Client: The target is the ribonuclease P protein component from a Gammaproteobacteria bacterium.

Target sequence: MGQPRNPARKPGGLTRAQRLTKRTEFDSILQDADIRLTRFPVRLVAKANTLGFARLGTIVAKRNVRSAVDRNRVRRLLREWFRAHADRFRSYDIVLFVRDYSKPGDQLKATLENVLQDWDRRINKLGT

Starting nanobody, numbered sequentially: EVQLVESGGGLVQAGGSLRLSCVASGIDIEADLMAWYRQPPGNERDWVATIVDDDTTYADSVKGRFTVSRDNAKNTLYLQMNSLEPEDTATYYCWDFMNDIWGQGTLVTVSS

Computed backbone of the complex, before any changes:
């Protein structure tokens, strides 16, 4: 029987170092991304960094995710997904844009799995 | 089919003002990240401004002079350009992030 995980960090959280927090960082990635992947309603753009680890920024569109509770739920799902797969994102700054969200969230999780498969294919093509 | 059509460009004297429009079809611009870019003659395309939800950002060269806005009922993005300088001469393009679609552009010429 497997043991339960005992994380030292808060559940669902990223370390401060793993977060994109400045608007200029977002804008730089959006303008000059090395990798762009789309699986509606999710778009991932990424730009190589020199940090040796990946960072995450999120944008959740208010138009189609109107309640703040739902937007926070989406951000939590995105952060948990990123945290679970952070090693596969290597040394990239990642922006995830979510245009739409359907409860209970199973569709978003399935979409993110497809995005991750696309990421793996793209990274393998880059010869890394 | 997603389509972006810019208009409002023309010849204007330095210090003048101009408002550009970008009419979108096939997308809801309120739900997307939209941007303005410009391409000066003989140069590469430069970022001008971005809007997502109610957040806007601007290139340093236009900050305080240009304002991006949208009319969601008309599905139209605007760029209000004030205190125009000859260096603002360029073809201006709108861009839709989600679909990676560009308009055809509208030429702005600022004479001294």
């Amino acid at each position: 029987m497997g043991q339960p995980r005992n994380p030292a960090r808060k559940p669902g959280g990223l370390t401060r170092a793993q977060r994109l927090t400045k608007r200029t960082e977002f804008d730089s990635i959006l303008q000059d991304a090395d990798i762009r992947l789309t699986r509606f309603p999710v778009r991932l753009v990424a730009k190589a960094n020199t940090l040796g680890f990946a960072r995450l920024g999120t944008i959740v569109a208010k138009r189609n995710v109107r309640s703040a509770v739902d937007r926070n739920r989406v951000r939590r799902l995105l952060r948990e997904w990123f945290r679970a797969h952070a090693d596969r994102f290597r040394s990239y700054d990642i922006v995830l844009f979510v245009r739409d969200y359907s409860k209970p969230g199973d569709q978003l999780k399935a979409t993110l799995e497809n995005v991750l498969q696309d990421w793996d294919r793209r990274i393998n093509k880059l010869g890394t | 089919e997603v389509q972006l059509v810019e208009s409002g460009g023309g010849l204007v004297q330095a210090g003048g003002s101009l408002r550009l429009s970008c009419v979108a079809s096939g997308i809801d611009i309120e739900a997307d990240l939209m941007a303005w870019y410009r391409q000066p003659p003989g140069n590469e395309r430069d970022w001008v401004a971005t809007i997502v939800d109610d957040d806007t950002t601007y290139a340093d060269s236009v900050k305080g002079r240009f304002t991006v806005s949208r009319d969601n009922a008309k599905n139209t993005l605007y760029l209000q350009m004030n205190s125009l300088e000859p260096e603002d001469t360029a073809t201006y393009y709108c861009w839709d992030f989600m679909n990676d679609i560009w308009g055809q552009g509208t030429l702005v010429t600022v004479s001294s």

Consultant: Every structure and binding outcome here is a computer prediction, not a laboratory measurement.

Client: Is p.Val52Phe/p.Asp53Tyr beneficial, detrimental or neutral?

Consultant: Strongly detrimental, by prediction, with no reliable bound structure. In the binder's CDR2, Val52 grazes target Arg23, Ile59 and Phe97, while Asp53 rests against target Lys62 and hydrogen-bonds to its backbone. Two aromatic rings may be too bulky here.

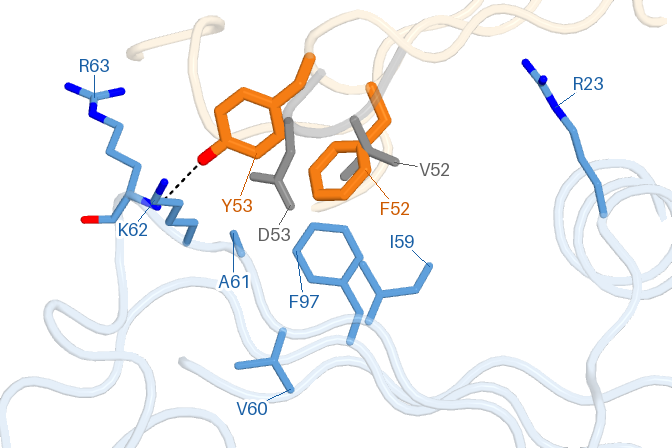
Binder p.Val52Phe/p.Asp53Tyr near target Arg23, Ile59 and Lys62, with old side chains gray, new ones orange and target residues blue. Only one of the repeated predictions is pictured each time, with dashes for its possible hydrogen bonds; only those that persist from model to model count as bonds in the text.

Client: Does p.Ala31Pro/p.Asp32Leu weaken the interaction?

Consultant: Yes, the predicted interaction is far weaker, and its geometry uncertain. Ala31 in CDR1 sits against target Arg63 and Arg99, and Asp32 just reaches target Phe97. Proline may distort the loop, while leucine removes a negative charge near those arginines.

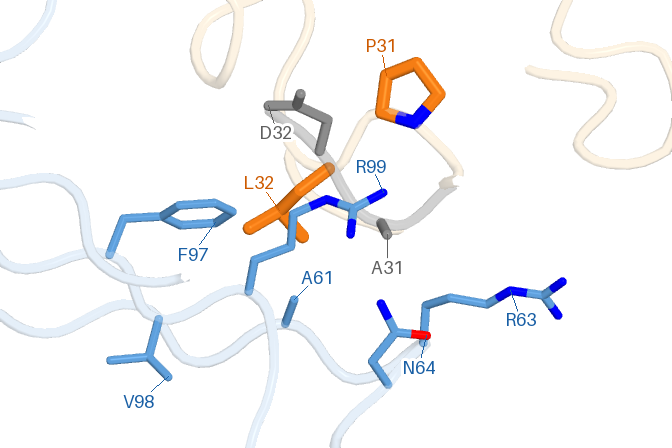
Binder p.Ala31Pro/p.Asp32Leu, overlaid on the earlier pose, near target Arg63, Phe97 and Arg99.

Client: Does p.Ala31Asp/p.Asp55Ser bind more strongly than the baseline?

Consultant: No, predicted binding weakens sharply, leaving no trustworthy pose. Aspartate might seem to suit target Arg63 and Arg99, but Ala31's snug site may lack room for it. Asp55 in CDR2 only brushes target Arg23.

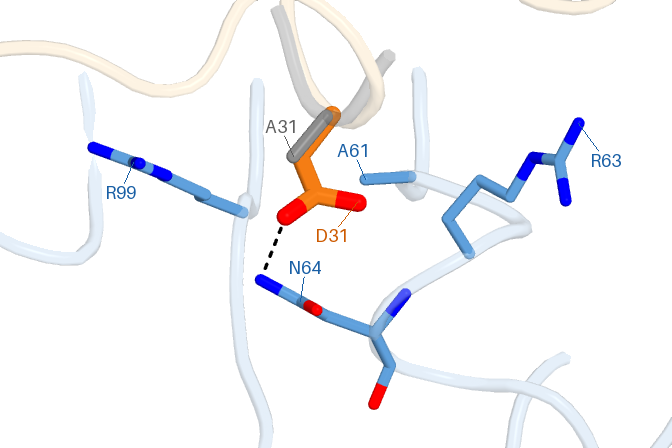
Binder p.Ala31Asp near target Arg63, Asn64 and Arg99.

Client: Does p.Asp53Lys/p.Phe97Tyr improve recognition?

Consultant: No, modelled recognition is much worse, with no dependable placement. The binder's Phe97, in CDR3, nestles against target Leu30, Arg43, Val45 and Phe97, and its backbone hydrogen-bonds to Arg43. Tyrosine would bring a hydroxyl into this largely greasy patch, and Lys53 a positive charge beside target Lys62.

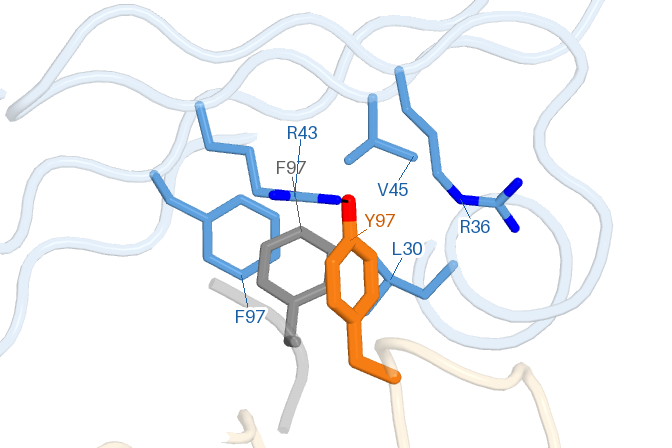
Binder p.Phe97Tyr near target Leu30, Arg43, Val45 and Phe97.

Client: Consider p.Asp55Glu/p.Phe97Met. Does it raise, lower or preserve binding?

Consultant: It lowers predicted binding greatly, and no convincing complex emerges. Glutamate keeps the charge near target Arg23, so I suspect methionine, which is hydrophobic but lacks the flat, rigid ring of binder Phe97. The pairing prevents certainty.

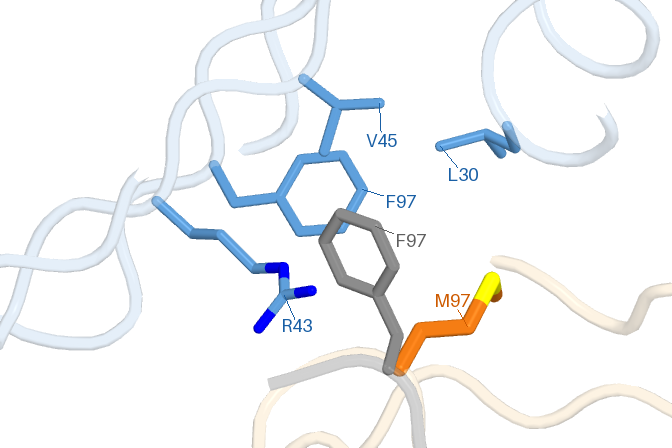
Binder p.Phe97Met near target Leu30, Val45 and Phe97.

Client: Which way does binding move with p.Leu33Ile/p.Asp53Ser?

Consultant: Upward: predicted binding improves, and this mutant becomes the baseline. In CDR1, Leu33 leans on target Leu30, whereas Ile33 meets target Phe97. Ser53 gives up aspartate's hold on target Lys62 and only skims Ala61. Binder Ala31 trades packing against target Arg63 for a backbone hydrogen bond to Asn64. Branched isoleucine may fit the hydrophobic patch better, but neither change is isolated.

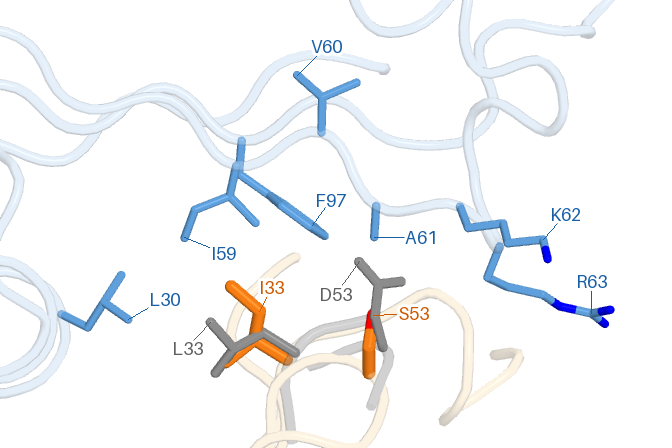
Binder p.Leu33Ile/p.Asp53Ser near target Leu30, Ala61, Lys62 and Phe97.

Client: How would you label p.Ala31Trp/p.Asp32Leu?

Consultant: Highly detrimental in the prediction, which cannot settle on a pose. Tryptophan may crowd the spot where Ala31 bonds to target Asn64. Leu32 again removes an acid, which lightly touches target Phe97 and Arg99, so either change could be responsible.

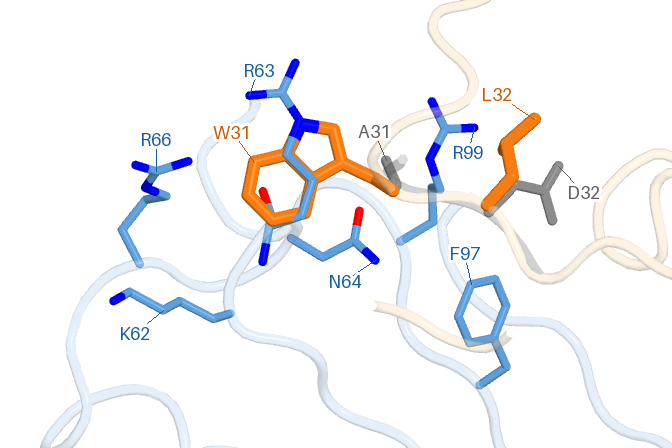
Binder p.Ala31Trp/p.Asp32Leu, overlaid on the earlier pose, near target Asn64, Phe97 and Arg99.

Client: Is the interaction weakened by p.Asp28Tyr/p.Glu30Val?

Consultant: Yes, severely, according to a model that offers no credible docking. Asp28 and Glu30 in CDR1 both form salt bridges with target Arg63, and Glu30 also lies against it. Neither replacement is charged, so that anchor is presumably lost.

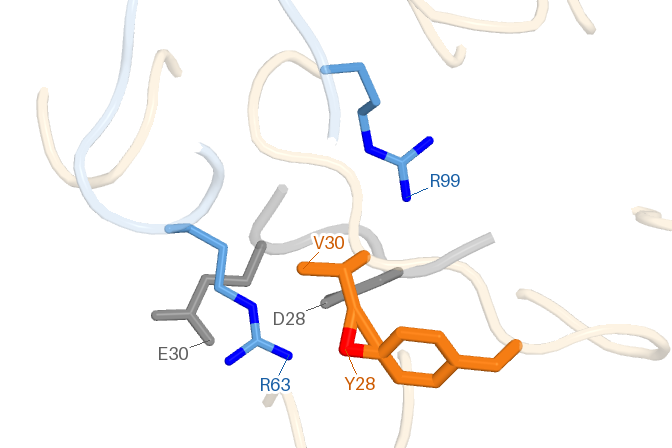
Binder p.Asp28Tyr/p.Glu30Val, overlaid on the earlier pose, near target Arg63 and Arg99.

Client: Does p.Asp28Asn/p.Phe97Gln bring stronger binding?

Consultant: No, expected binding is far weaker, with the pose unresolved. Asparagine keeps aspartate's shape but cannot make its salt bridge to target Arg63. Glutamine offers a polar amide where target Leu30, Val45 and Phe97 probably need a hydrophobic partner.

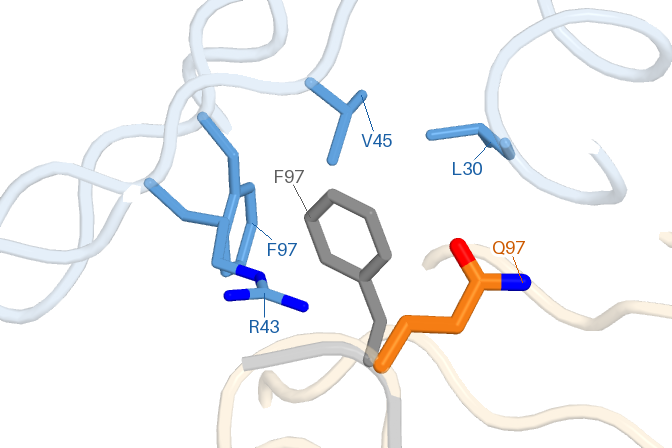
Binder p.Phe97Gln, overlaid on the earlier pose, near target Leu30, Val45 and Phe97.

Client: Is recognition better with p.Asp28Asn/p.Ile33Leu?

Consultant: No, predicted recognition worsens dramatically, and the placement is unreliable. Leucine replaces the isoleucine touching target Phe97, but the starting design docks with leucine there. That casts more suspicion on losing Asp28's charge beside target Arg63.

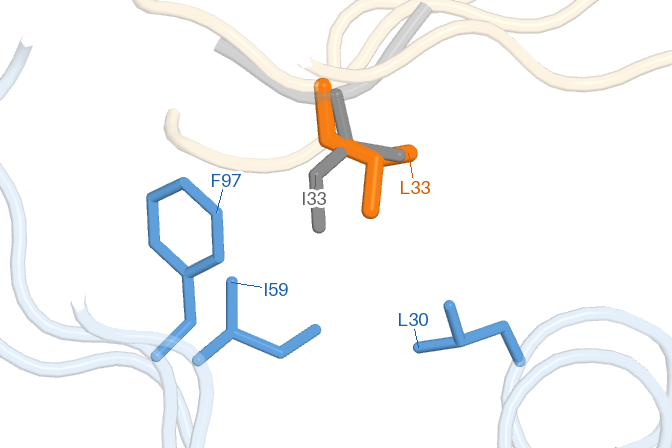
Binder p.Ile33Leu near target Leu30, Ile59 and Phe97.

Client: Does p.Val52Asn/p.Thr57Val raise, lower or preserve binding?

Consultant: It lowers computed binding steeply, without a clear bound arrangement. Thr57 in CDR2 contacts and hydrogen-bonds to target Arg23 and Asp27. Valine is similar in shape but lacks the hydroxyl, while Asn52 puts a polar group near target Ile59.

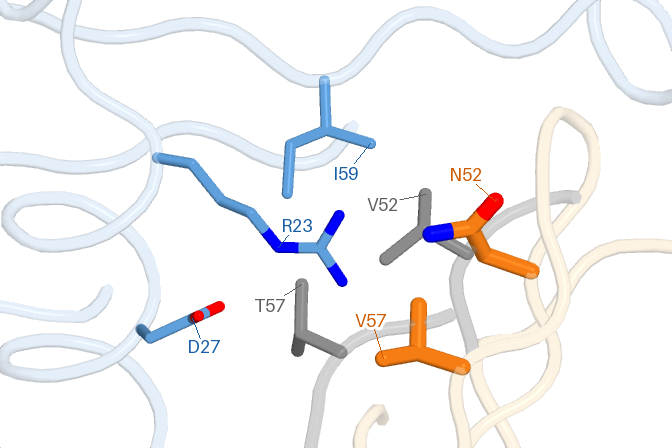
Binder p.Val52Asn/p.Thr57Val near target Arg23, Asp27 and Ile59.

Client: In which direction does p.Asp28Glu/p.Asp100Leu take binding?

Consultant: Far downward in the model, with no secure pose. Leucine cannot keep the salt bridge from Asp100 in CDR3 to target Arg43. Glu28 stays negative, but its extra length may misalign it with target Arg63.

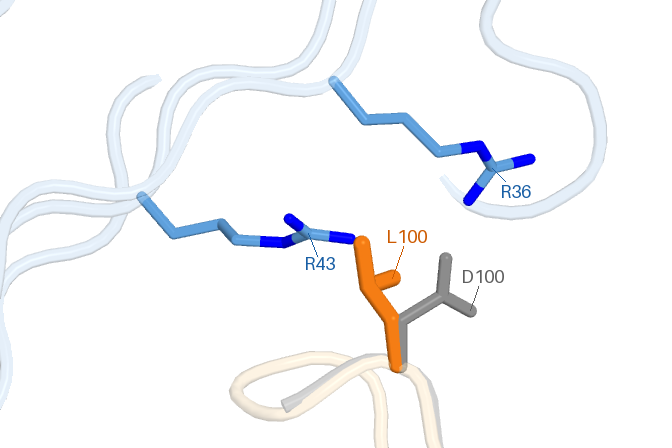
Binder p.Asp100Leu, overlaid on the earlier pose, near target Arg36 and Arg43.

Client: Is p.Asp28Ser/p.Phe97Leu helpful, harmful or neutral?

Consultant: Very harmful, as predicted, and the complex is poorly defined. Serine forfeits the charge pairing with target Arg63. Leucine stays hydrophobic but probably covers less of target Leu30, Val45 and Phe97 than a ring does.

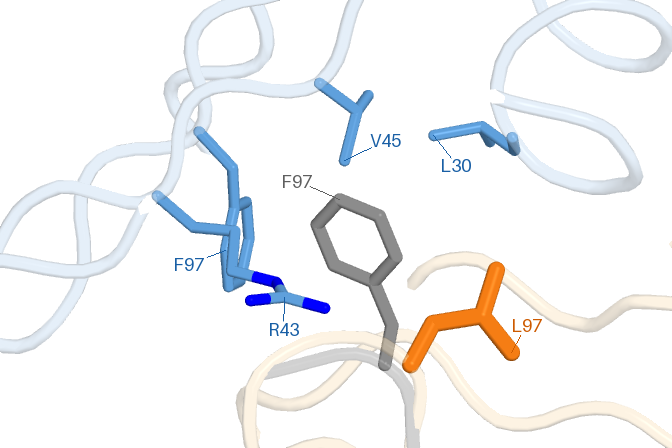
Binder p.Phe97Leu, overlaid on the earlier pose, near target Leu30, Val45 and Phe97.

Client: Does p.Thr50Ile/p.Ser53Asp weaken the interaction?

Consultant: No, the predicted interaction tightens, making this the new baseline. Thr50 in CDR2 hardly reaches target Arg23, whereas Ile50 makes a backbone hydrogen bond with it and presses against Leu30. Restored Asp53 regains its packing and hydrogen bond with target Lys62. Binder Ala31 swaps its bond to target Asn64 for contact with Arg63, and binder Thr57 loses its packing against Arg23. Added hydrophobic contact plausibly helps, though the two changes cannot be separated.

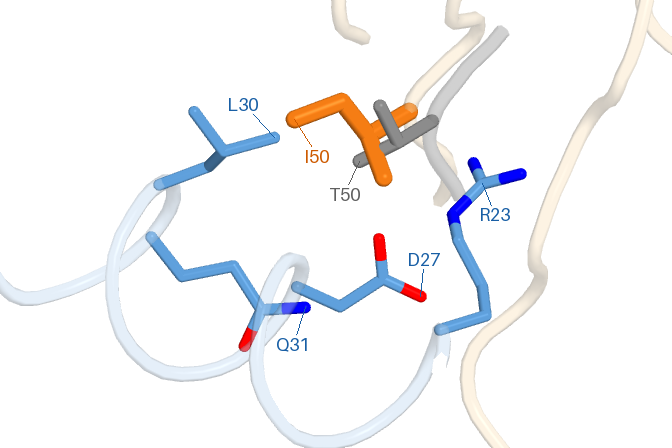
Binder p.Thr50Ile near target Arg23, Asp27 and Leu30.

Client: Does p.Ile33Val/p.Phe97Val outperform the baseline?

Consultant: No, predicted binding is much weaker, although a pose is still found. Ile33 now touches target Leu30 and Phe97, but Val33 reaches only the latter. Val97 keeps the backbone bond to target Arg43 and contact with target Phe97, yet stops packing against Leu30, Arg43 and Val45. Binder Met98 also leaves target Phe40 and Pro41.

New contacts appear from binder Asp32, Trp95 and Met98 to target Arg99, Arg36 and Arg43, respectively. They apparently cannot make up for an underfilled hydrophobic patch.

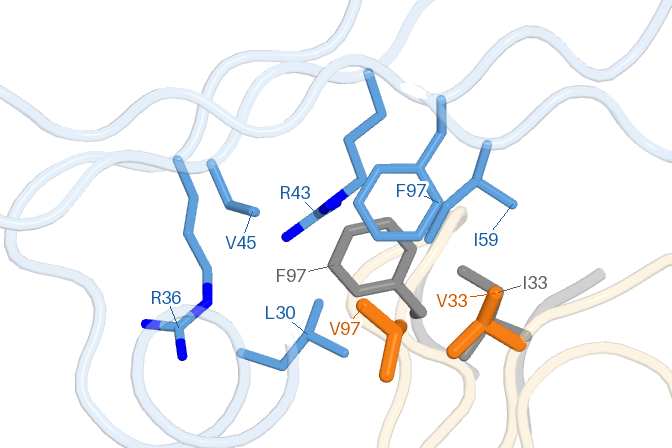
Binder p.Ile33Val/p.Phe97Val near target Leu30, Arg43, Val45 and Phe97.

Client: Does p.Asp28Lys/p.Asp32Trp give better recognition?

Consultant: No, computed recognition deteriorates badly, leaving the pose in doubt. Lysine turns attraction to target Arg63 into likely repulsion. Tryptophan removes another acid and adds bulk where Asp32 only grazes target Phe97.

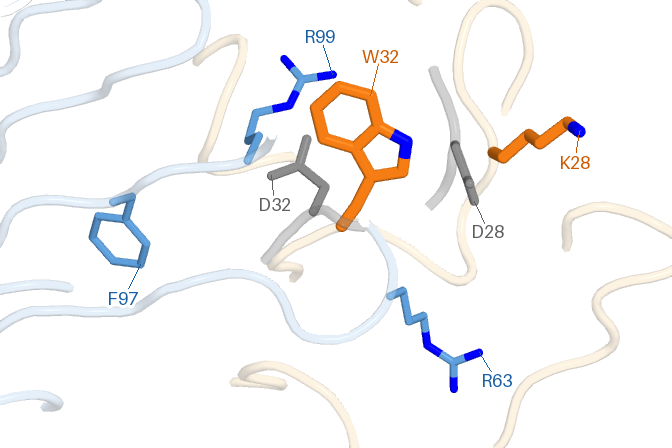
Binder p.Asp28Lys/p.Asp32Trp near target Arg63, Phe97 and Arg99.

Client: Is binding raised, lowered or preserved by p.Asp32Thr/p.Phe97Leu?

Consultant: Greatly lowered, in a prediction with no firm docking. Leu97 fares poorly even with Asp28 intact, consistent with the target's hydrophobic patch preferring a ring. Losing Asp32 may also matter, though its slight contact with target Phe97 does not explain why.

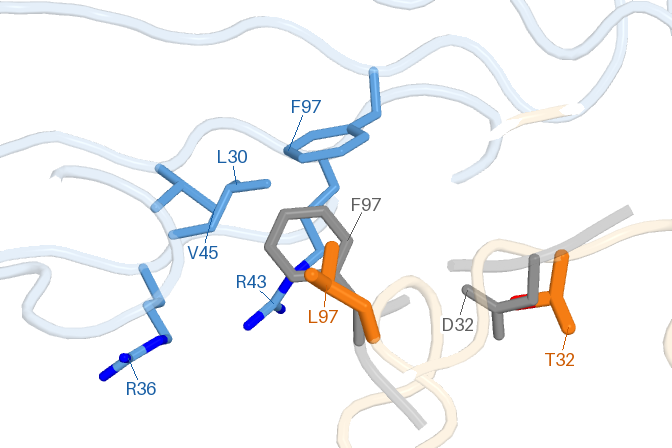
Binder p.Asp32Thr/p.Phe97Leu near target Leu30, Val45 and Phe97.

Client: Which way does p.Thr57Asp/p.Phe97Ser shift binding?

Consultant: Sharply downward, by prediction, with no believable complex. Asp57 would place a negative charge beside target Asp27, where threonine makes a hydrogen bond. Small, polar Ser97 would probably leave the patch around target Val45 uncovered.

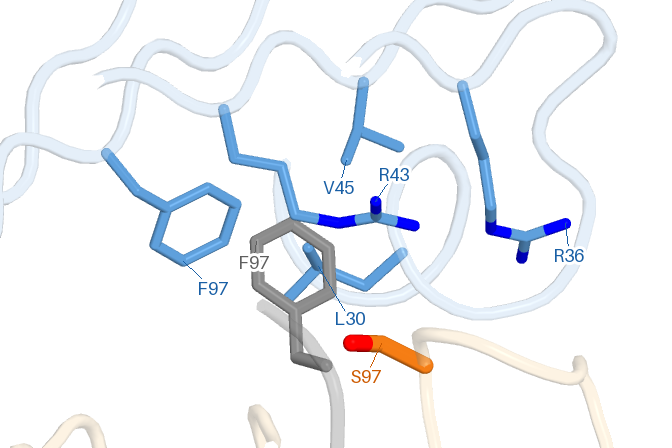
Binder p.Phe97Ser near target Leu30, Val45 and Phe97.

Client: Is p.Asp55Ser/p.Met98Trp beneficial, detrimental or neutral?

Consultant: It is predicted to be beneficial, and both changes are kept. Met98 in CDR3 lies against target Phe40, Pro41, Val42, Arg43, Phe97 and Arg99. Trp98 retains all these and packs against Thr38 in place of a backbone hydrogen bond to it, so its broad ring may fill the surface better.

In the baseline, Asp55 forms a salt bridge with target Arg23. Ser55 substitutes a hydrogen bond and keeps the backbone one. Binder Ile50 gains packing against target Asp27, Thr57 shifts its packing from Asp27 to Arg23, and Asp100 loses its salt bridge to target Arg43. Neither change earns sole credit, but serine's tolerance here suggests that Asp31 was the problem in their earlier pairing.

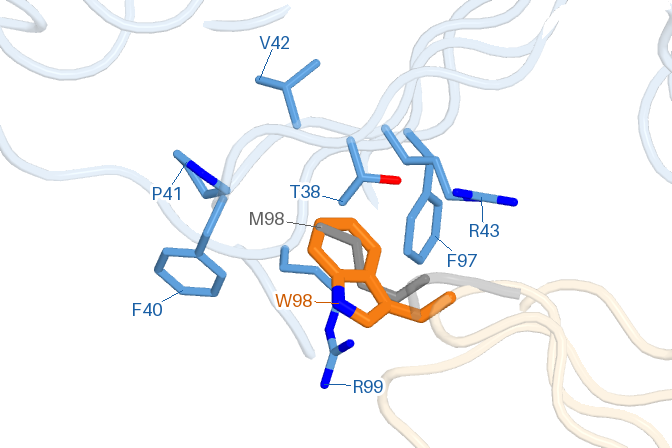
Binder p.Met98Trp near target Thr38, Phe40, Pro41, Arg43 and Arg99.

Client: Which design is best overall?

Consultant: That last mutant, which carries p.Leu33Ile/p.Thr50Ile/p.Asp55Ser/p.Met98Trp relative to the start. Its predicted binding is far better, and its interface is modelled with confidence.

Final sequence: EVQLVESGGGLVQAGGSLRLSCVASGIDIEADIMAWYRQPPGNERDWVAIIVDDSTTYADSVKGRFTVSRDNAKNTLYLQMNSLEPEDTATYYCWDFWNDIWGQGTLVTVSS

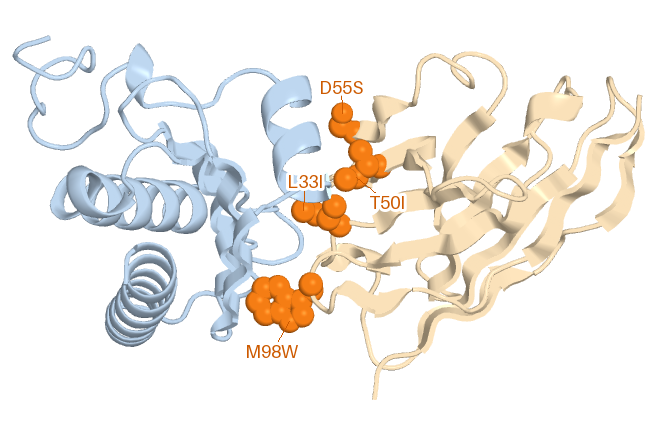
The final complex, with the target pale blue, the binder pale orange and side chains differing from the start as orange spheres.

Client: What does this target want from a binder?

Consultant: The predictions favor a well-filled hydrophobic center. Binder Phe97, Ile33 and Ile50 together cover target Leu30, Val45 and Phe97, while Trp98 spreads over Thr38, Phe40 through Arg43, and Arg99. Binder Val52 meets target Ile59, and framework Trp47 meets target Gln31.

Around that center, they favor acidic Asp28 and Glu30 facing target Arg63, a small Ala31 near target Asn64 and Arg99, and hydroxyl-bearing Ser55 and Thr57 for hydrogen bonds to target Arg23, with Thr57 also bonding to Asp27. Binder position 53 accepts aspartate or serine, and the salt bridges from positions 55 and 100 appear dispensable.

They argue against replacing binder Phe97, Asp28 or Asp32, enlarging Ala31, or putting bulky or positive side chains at position 53. Because the changes all come in pairs, each single-position preference remains an inference.